Side-chain changes in a nanobody against Gp14

Our target is Gp14, with this sequence: MTDSDFSELAARVDAVGQTMLRLIGHLEEQGCVDGVRFSQALRRFGAARRQLPDPIQARGGEVVLQMVQMLDEARSRR

Our starting nanobody, numbered sequentially rather than by an antibody scheme, is: EVQLVESGGGLVQPGGSLTLSCAASGFDVILSSMAWYRQAPGKKRELVAAILMFNIKLYMDSVKGRFTISRDNAKNSVYLQMNSLRAEDTAVYYCARLEDAGSDGGSWGQGTLVTVSS

Every structure and binding outcome we discuss is computed, not measured.

We begin with S33K, in the nanobody's CDR1, where Ser33 hydrogen-bonds to the target's Asp14 and Gln18. The predicted affinity shows a steep decline from the starting design, which remains our incumbent, the best design so far. The mutant has no reliable bound structure. Lysine could in principle pair with Asp14, but it is probably too long for this space.

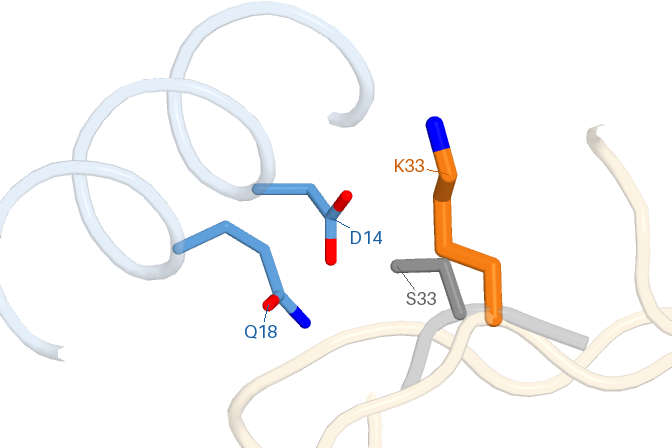
S33K beside the target's Asp14 and Gln18, with the old side chain gray, the new one orange and target residues blue. These views use one predicted model apiece and draw its polar contacts as dashes; the text goes by what most predictions agree on, which may be fewer bonds.

Next is F54M, in CDR2. Phe54 rests against the target's Val13, Val63, Gln66, Met67 and Met70, a mostly hydrophobic patch. For this mutant, binding probably deteriorates sharply, so we keep phenylalanine. No dependable pose emerges. Methionine is also hydrophobic, but a flexible chain may not fill the site as a flat ring does.

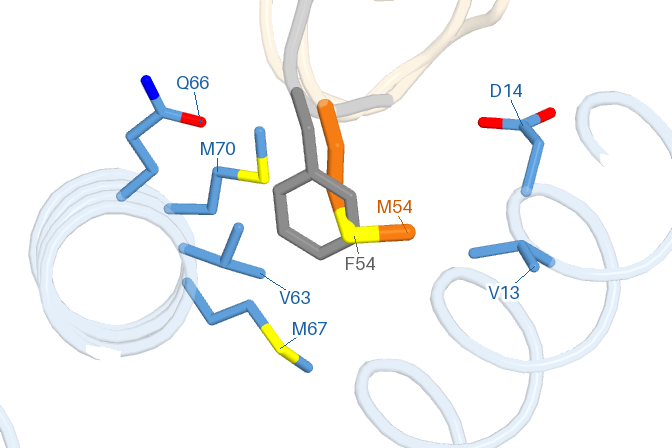
F54M among the target's Val13, Asp14, Val63, Gln66, Met67 and Met70.

Further along CDR2, L58W replaces a leucine that lies against the target's Phe6 and Ser7. The modelled effect on binding is strongly unfavorable, and leucine stays. The nanobody cannot be placed with confidence, perhaps because the bulky indole does not fit against this stretch of helix.

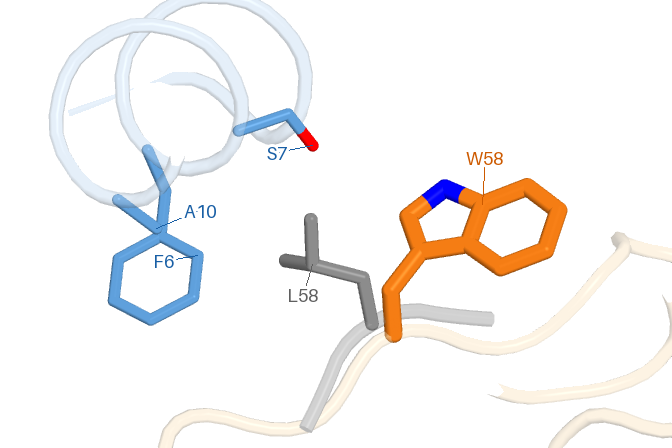
L58W with the target's Phe6, Ser7 and Ala10.

Back in CDR1, S32N changes a serine that only grazes the target's Gln18. S32N is predicted to be favorable for binding, and this mutant becomes the incumbent. Asn32 brushes both Gln18 and Arg22 of the target, while the nanobody's Leu58 loses contact with Ser7. A longer polar side chain may suit this polar edge, but such light contacts do not really explain the gain.

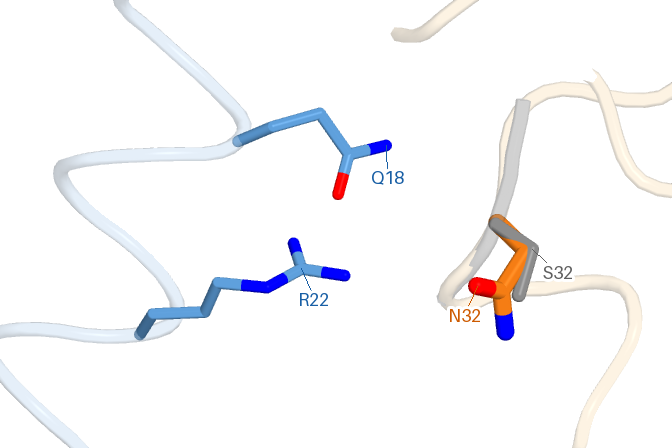
S32N near the target's Gln18 and Arg22.

With Asn32 in place, consider D28Y. Asp28, in CDR1, lies against the target's Arg77 and forms a salt bridge with it, but also sits near the like charge of Glu73. The computed binding is about unaltered, so the incumbent stands. Tyr28 still leans on Arg77. Elsewhere, the nanobody's Leu58 picks up the target's Ala10, and its Leu31 loses Leu21. Removing an attraction and a repulsion together may roughly cancel out.

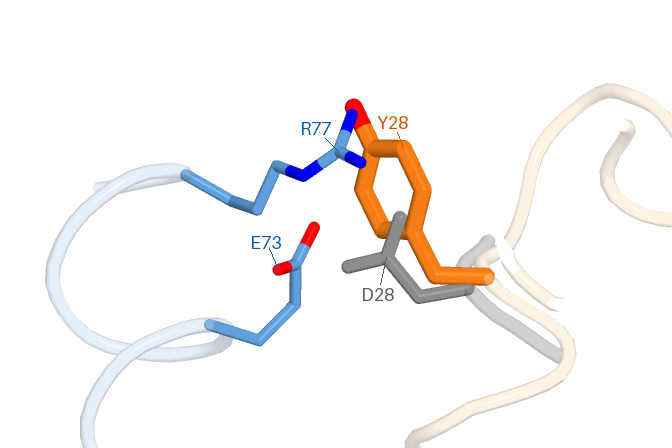
D28Y beside the target's Glu73 and Arg77.

S33F puts an aromatic ring where serine bonds to the target's Asp14 and Gln18. Introduced into the incumbent, it produces a large predicted loss in binding and is set aside. We have no trustworthy complex to inspect, but as with lysine, crowding of a small polar site is a reasonable inference.

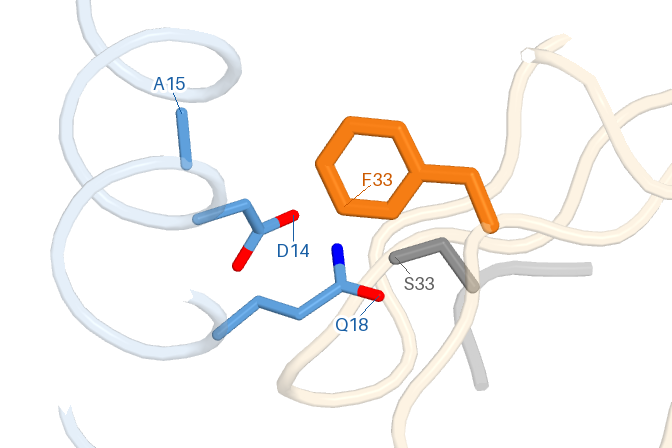
S33F with the target's Asp14, Ala15 and Gln18.

F54W enlarges the ring that sits among the target's Val13, Val63, Gln66, Met67 and Met70. Predicted affinity falls far below the incumbent's, and the binding pose is uncertain. Being aromatic is apparently not enough, and tryptophan may be too wide for the site.

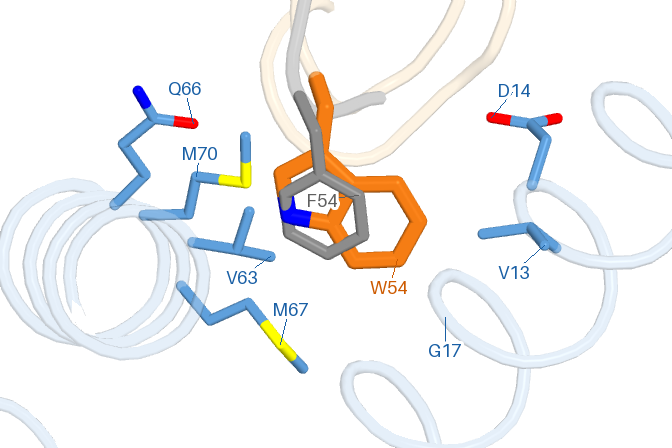
F54W among the target's Val13, Asp14, Gly17, Val63, Gln66, Met67 and Met70.

Now take L52V, which shortens a CDR2 leucine that touches the target's Ala10 and Asp14. Binding probably deteriorates, so Leu52 stays. Val52 keeps Asp14 but no longer reaches Ala10. The nanobody's Met53 now presses on Asp14 and its Leu58 on Ala10, apparently without making up for leucine's reach.

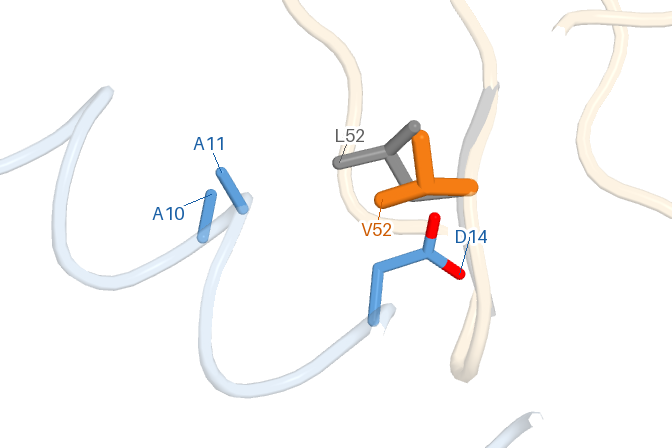
L52V beside the target's Ala10, Ala11 and Asp14.

At the same position, L52H offers Ala10 and Asp14 an imidazole ring in place of leucine. Toward this target, the prediction is strongly unfavorable, and the incumbent holds. No convincing pose is found. A rigid, polar ring is probably a poor partner for the methyl group of Ala10.

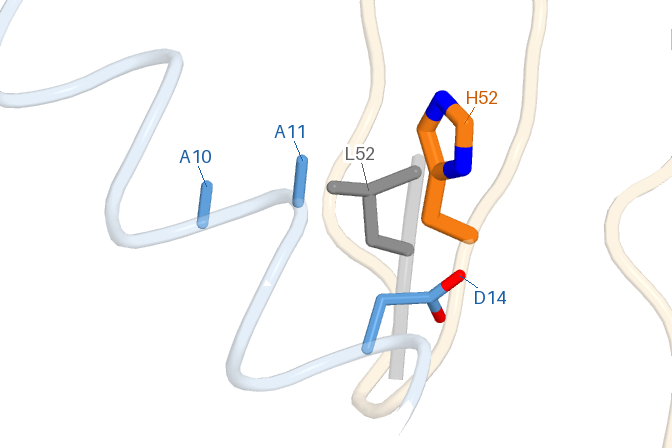
L52H beside the target's Ala10, Ala11 and Asp14.

L52N keeps roughly leucine's shape against Ala10 and Asp14, but ends in an amide. It is expected to be highly unfavorable for binding and is dropped. Again the complex is uncertain. Since valine costs less than either polar replacement, this position seems to need hydrophobic character first and reach second.

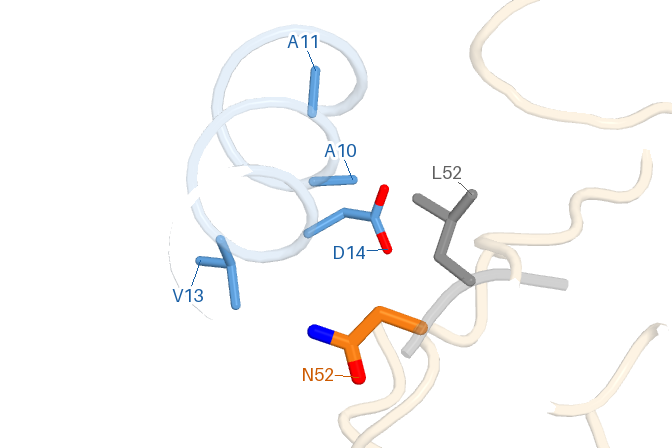
L52N with the target's Ala10, Ala11, Val13 and Asp14.

F54M now comes up with Asn32 present, removing the ring from the target's patch around Val13 and Met67. We compute much weaker binding, so Phe54 remains. There is still no reliable pose, which suggests that the CDR1 mutation cannot compensate for the missing ring.

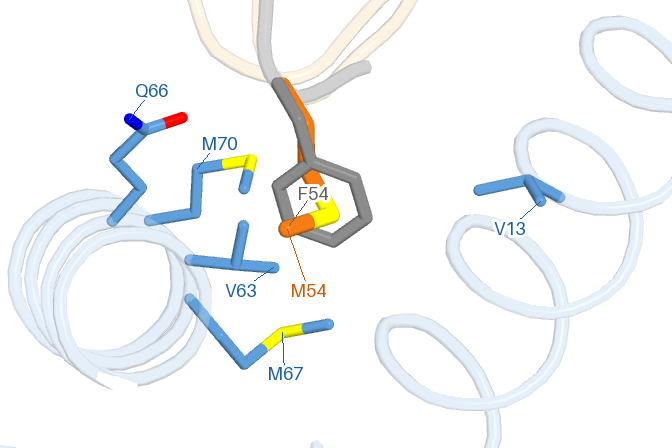
F54M laid onto the earlier design's pose, with the target's Val13, Val63, Gln66, Met67 and Met70.

Over in CDR3, E99Q neutralizes a glutamate that forms a salt bridge with the target's Arg22. In the incumbent, it produces essentially no net change in predicted binding, and it is not carried forward. Gln99 hydrogen-bonds to Arg22 instead. Either that bond is a fair substitute, or the salt bridge contributes little.

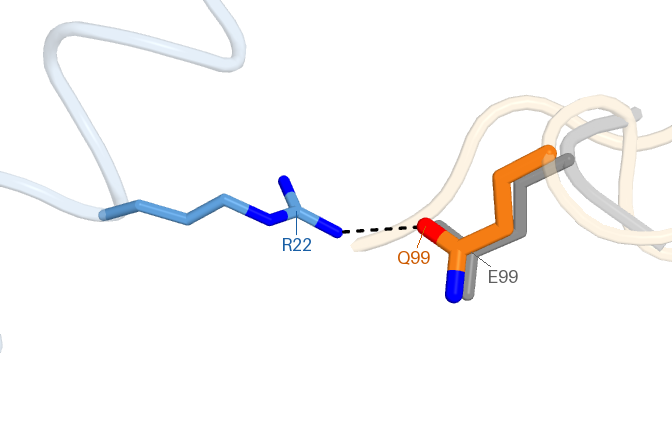
E99Q beside the target's Arg22.

F54Y adds just a hydroxyl to the ring that contacts the target's Val13, Val63, Gln66, Met67 and Met70. Modelled affinity declines steeply from the incumbent, and the mutant has no well-defined pose. The hydroxyl may clash, or may be buried without a hydrogen-bonding partner.

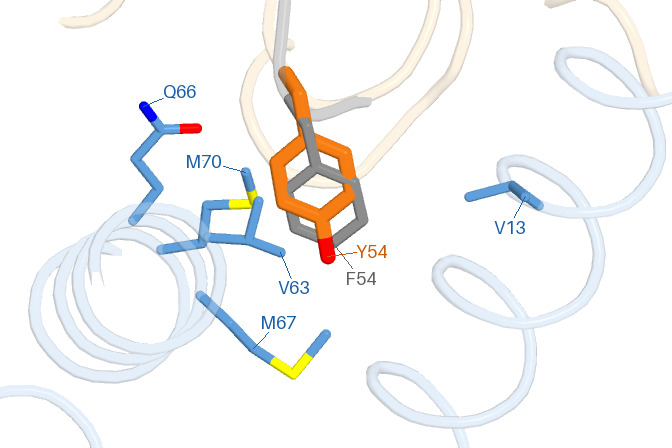
F54Y among the target's Val13, Val63, Gln66, Met67 and Met70.

S33D puts a short acidic side chain in place of the serine that bonds to the target's Asp14 and Gln18. Binding probably deteriorates severely, so serine stays. The new contacts cannot be read with confidence. Repulsion from Asp14 may contribute, but basic, aromatic and acidic replacements all fare badly, and what they share is being larger than serine.

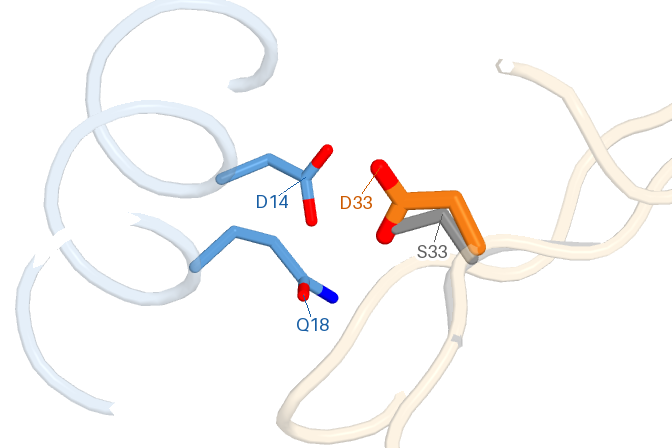
S33D laid onto the earlier design's pose, with the target's Asp14 and Gln18.

F54Q brings a flexible amide to the target's valines and methionines around the phenyl ring. The predicted effect is strongly unfavorable, leaving the incumbent in place. No credible bound structure results. Taken with methionine, tryptophan and tyrosine, this suggests that the site needs both phenylalanine's shape and its nonpolar surface.

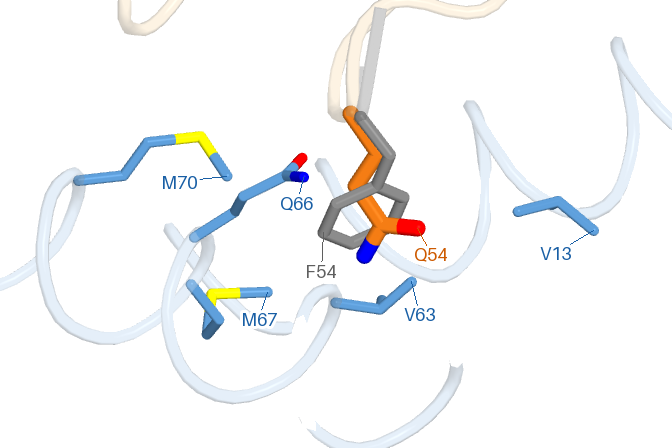
F54Q laid onto the earlier design's pose, with the target's Val13, Val63, Gln66, Met67 and Met70.

D28G removes the side chain that pairs with the target's Arg77 and lies near its Glu73. D28G is predicted to be highly favorable for binding, and it joins S32N in the incumbent. Gly28 hardly meets Arg77, but contacts shift elsewhere. The nanobody's Leu31 gains packing against the target's Glu73, Met53 against Asp14, and Leu58 against Ser7. Meanwhile Leu31 leaves the target's Leu21, and Ser33 loses its bond to Gln18. Tyrosine also removes the charge, with no gain, so relief of repulsion is unlikely to be the whole story. Glycine's small size and backbone freedom may let the loop settle better.

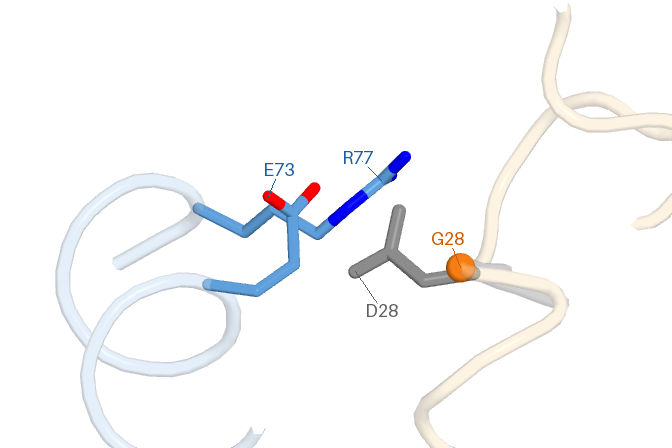
D28G beside the target's Glu73 and Arg77.

Next door, F27E puts an acid in place of a phenylalanine that only skims the target's Arg77. Introduced into the incumbent, it produces a large loss in computed binding, so Phe27 stays. Glu27 makes no lasting contact with the target, and the nanobody's Met53 loses its packing against Asp14. Phenylalanine here often supports CDR1 from within, so the cost may lie in the loop's shape.

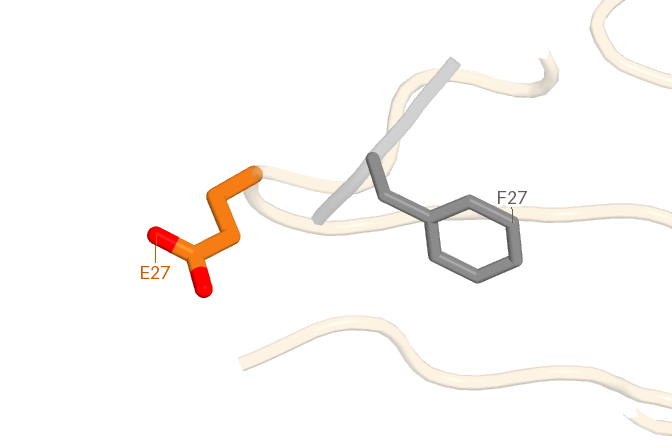
F27E, with the old binder laid onto the new pose and no target residue near enough to draw.

E99N replaces the glutamate paired with the target's Arg22 by a shorter, neutral amide. Predicted affinity improves over the incumbent, and we keep the mutation. Asn99 has no stable contact with the target, so the contacts do not explain the gain. Together with the glutamine mutant, it suggests that this salt bridge is dispensable.

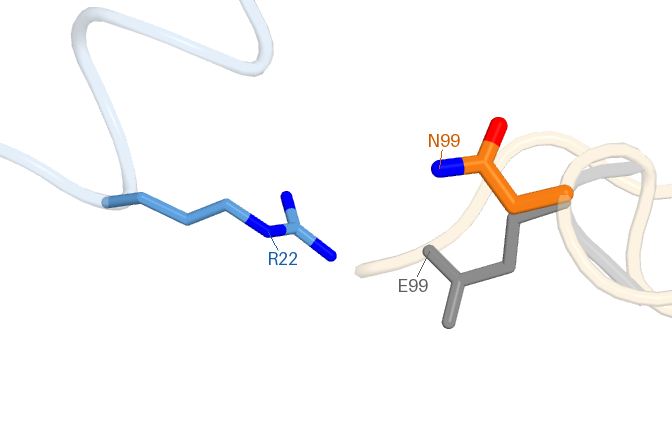
E99N with the target's Arg22.

Our best design overall is therefore D28G+S32N+E99N. It has a confidently modelled interface and is predicted to bind far better than the start.

Its sequence is: EVQLVESGGGLVQPGGSLTLSCAASGFGVILNSMAWYRQAPGKKRELVAAILMFNIKLYMDSVKGRFTISRDNAKNSVYLQMNSLRAEDTAVYYCARLNDAGSDGGSWGQGTLVTVSS

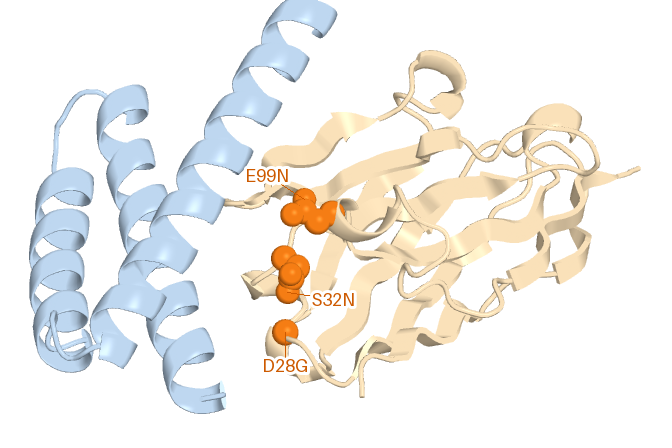
The final complex, with Gp14 pale blue, the nanobody pale orange and D28G+S32N+E99N marked by orange spheres.

So what does Gp14 want from a binder? The predictions favor a hydrophobic CDR2 laid against its helices. Phe54 fills the target's patch of Val13, Val63, Gln66, Met67 and Met70. Met53 lies alongside, reaching Gly17, Gln18, Leu21 and both methionines while its backbone bonds to Asp14. Leu52 covers the target's Ala10 and Asp14, Ile56 meets Val13, and Leu58 meets Phe6 and Ser7. From CDR1, the small Ser33 bonds to the target's Asp14, while Ile30 and Leu31 cover the helix from Gln69 to Ala74. In the framework, Lys64 pairs with the target's Asp3, despite the nanobody's Asp61 nearby. Positions 30, 31, 53, 56, 61 and 64 are never varied here, so their roles rest on modelled contacts alone.

Around that core, the predictions favor glycine at 28, asparagine at 32 and 99, and keeping phenylalanine at 27. They do not require salt bridges to the target's Arg22 or Arg77. They advise against a larger side chain at 33, a shorter or polar one at 52, tryptophan at 58, and even close relatives of phenylalanine at 54.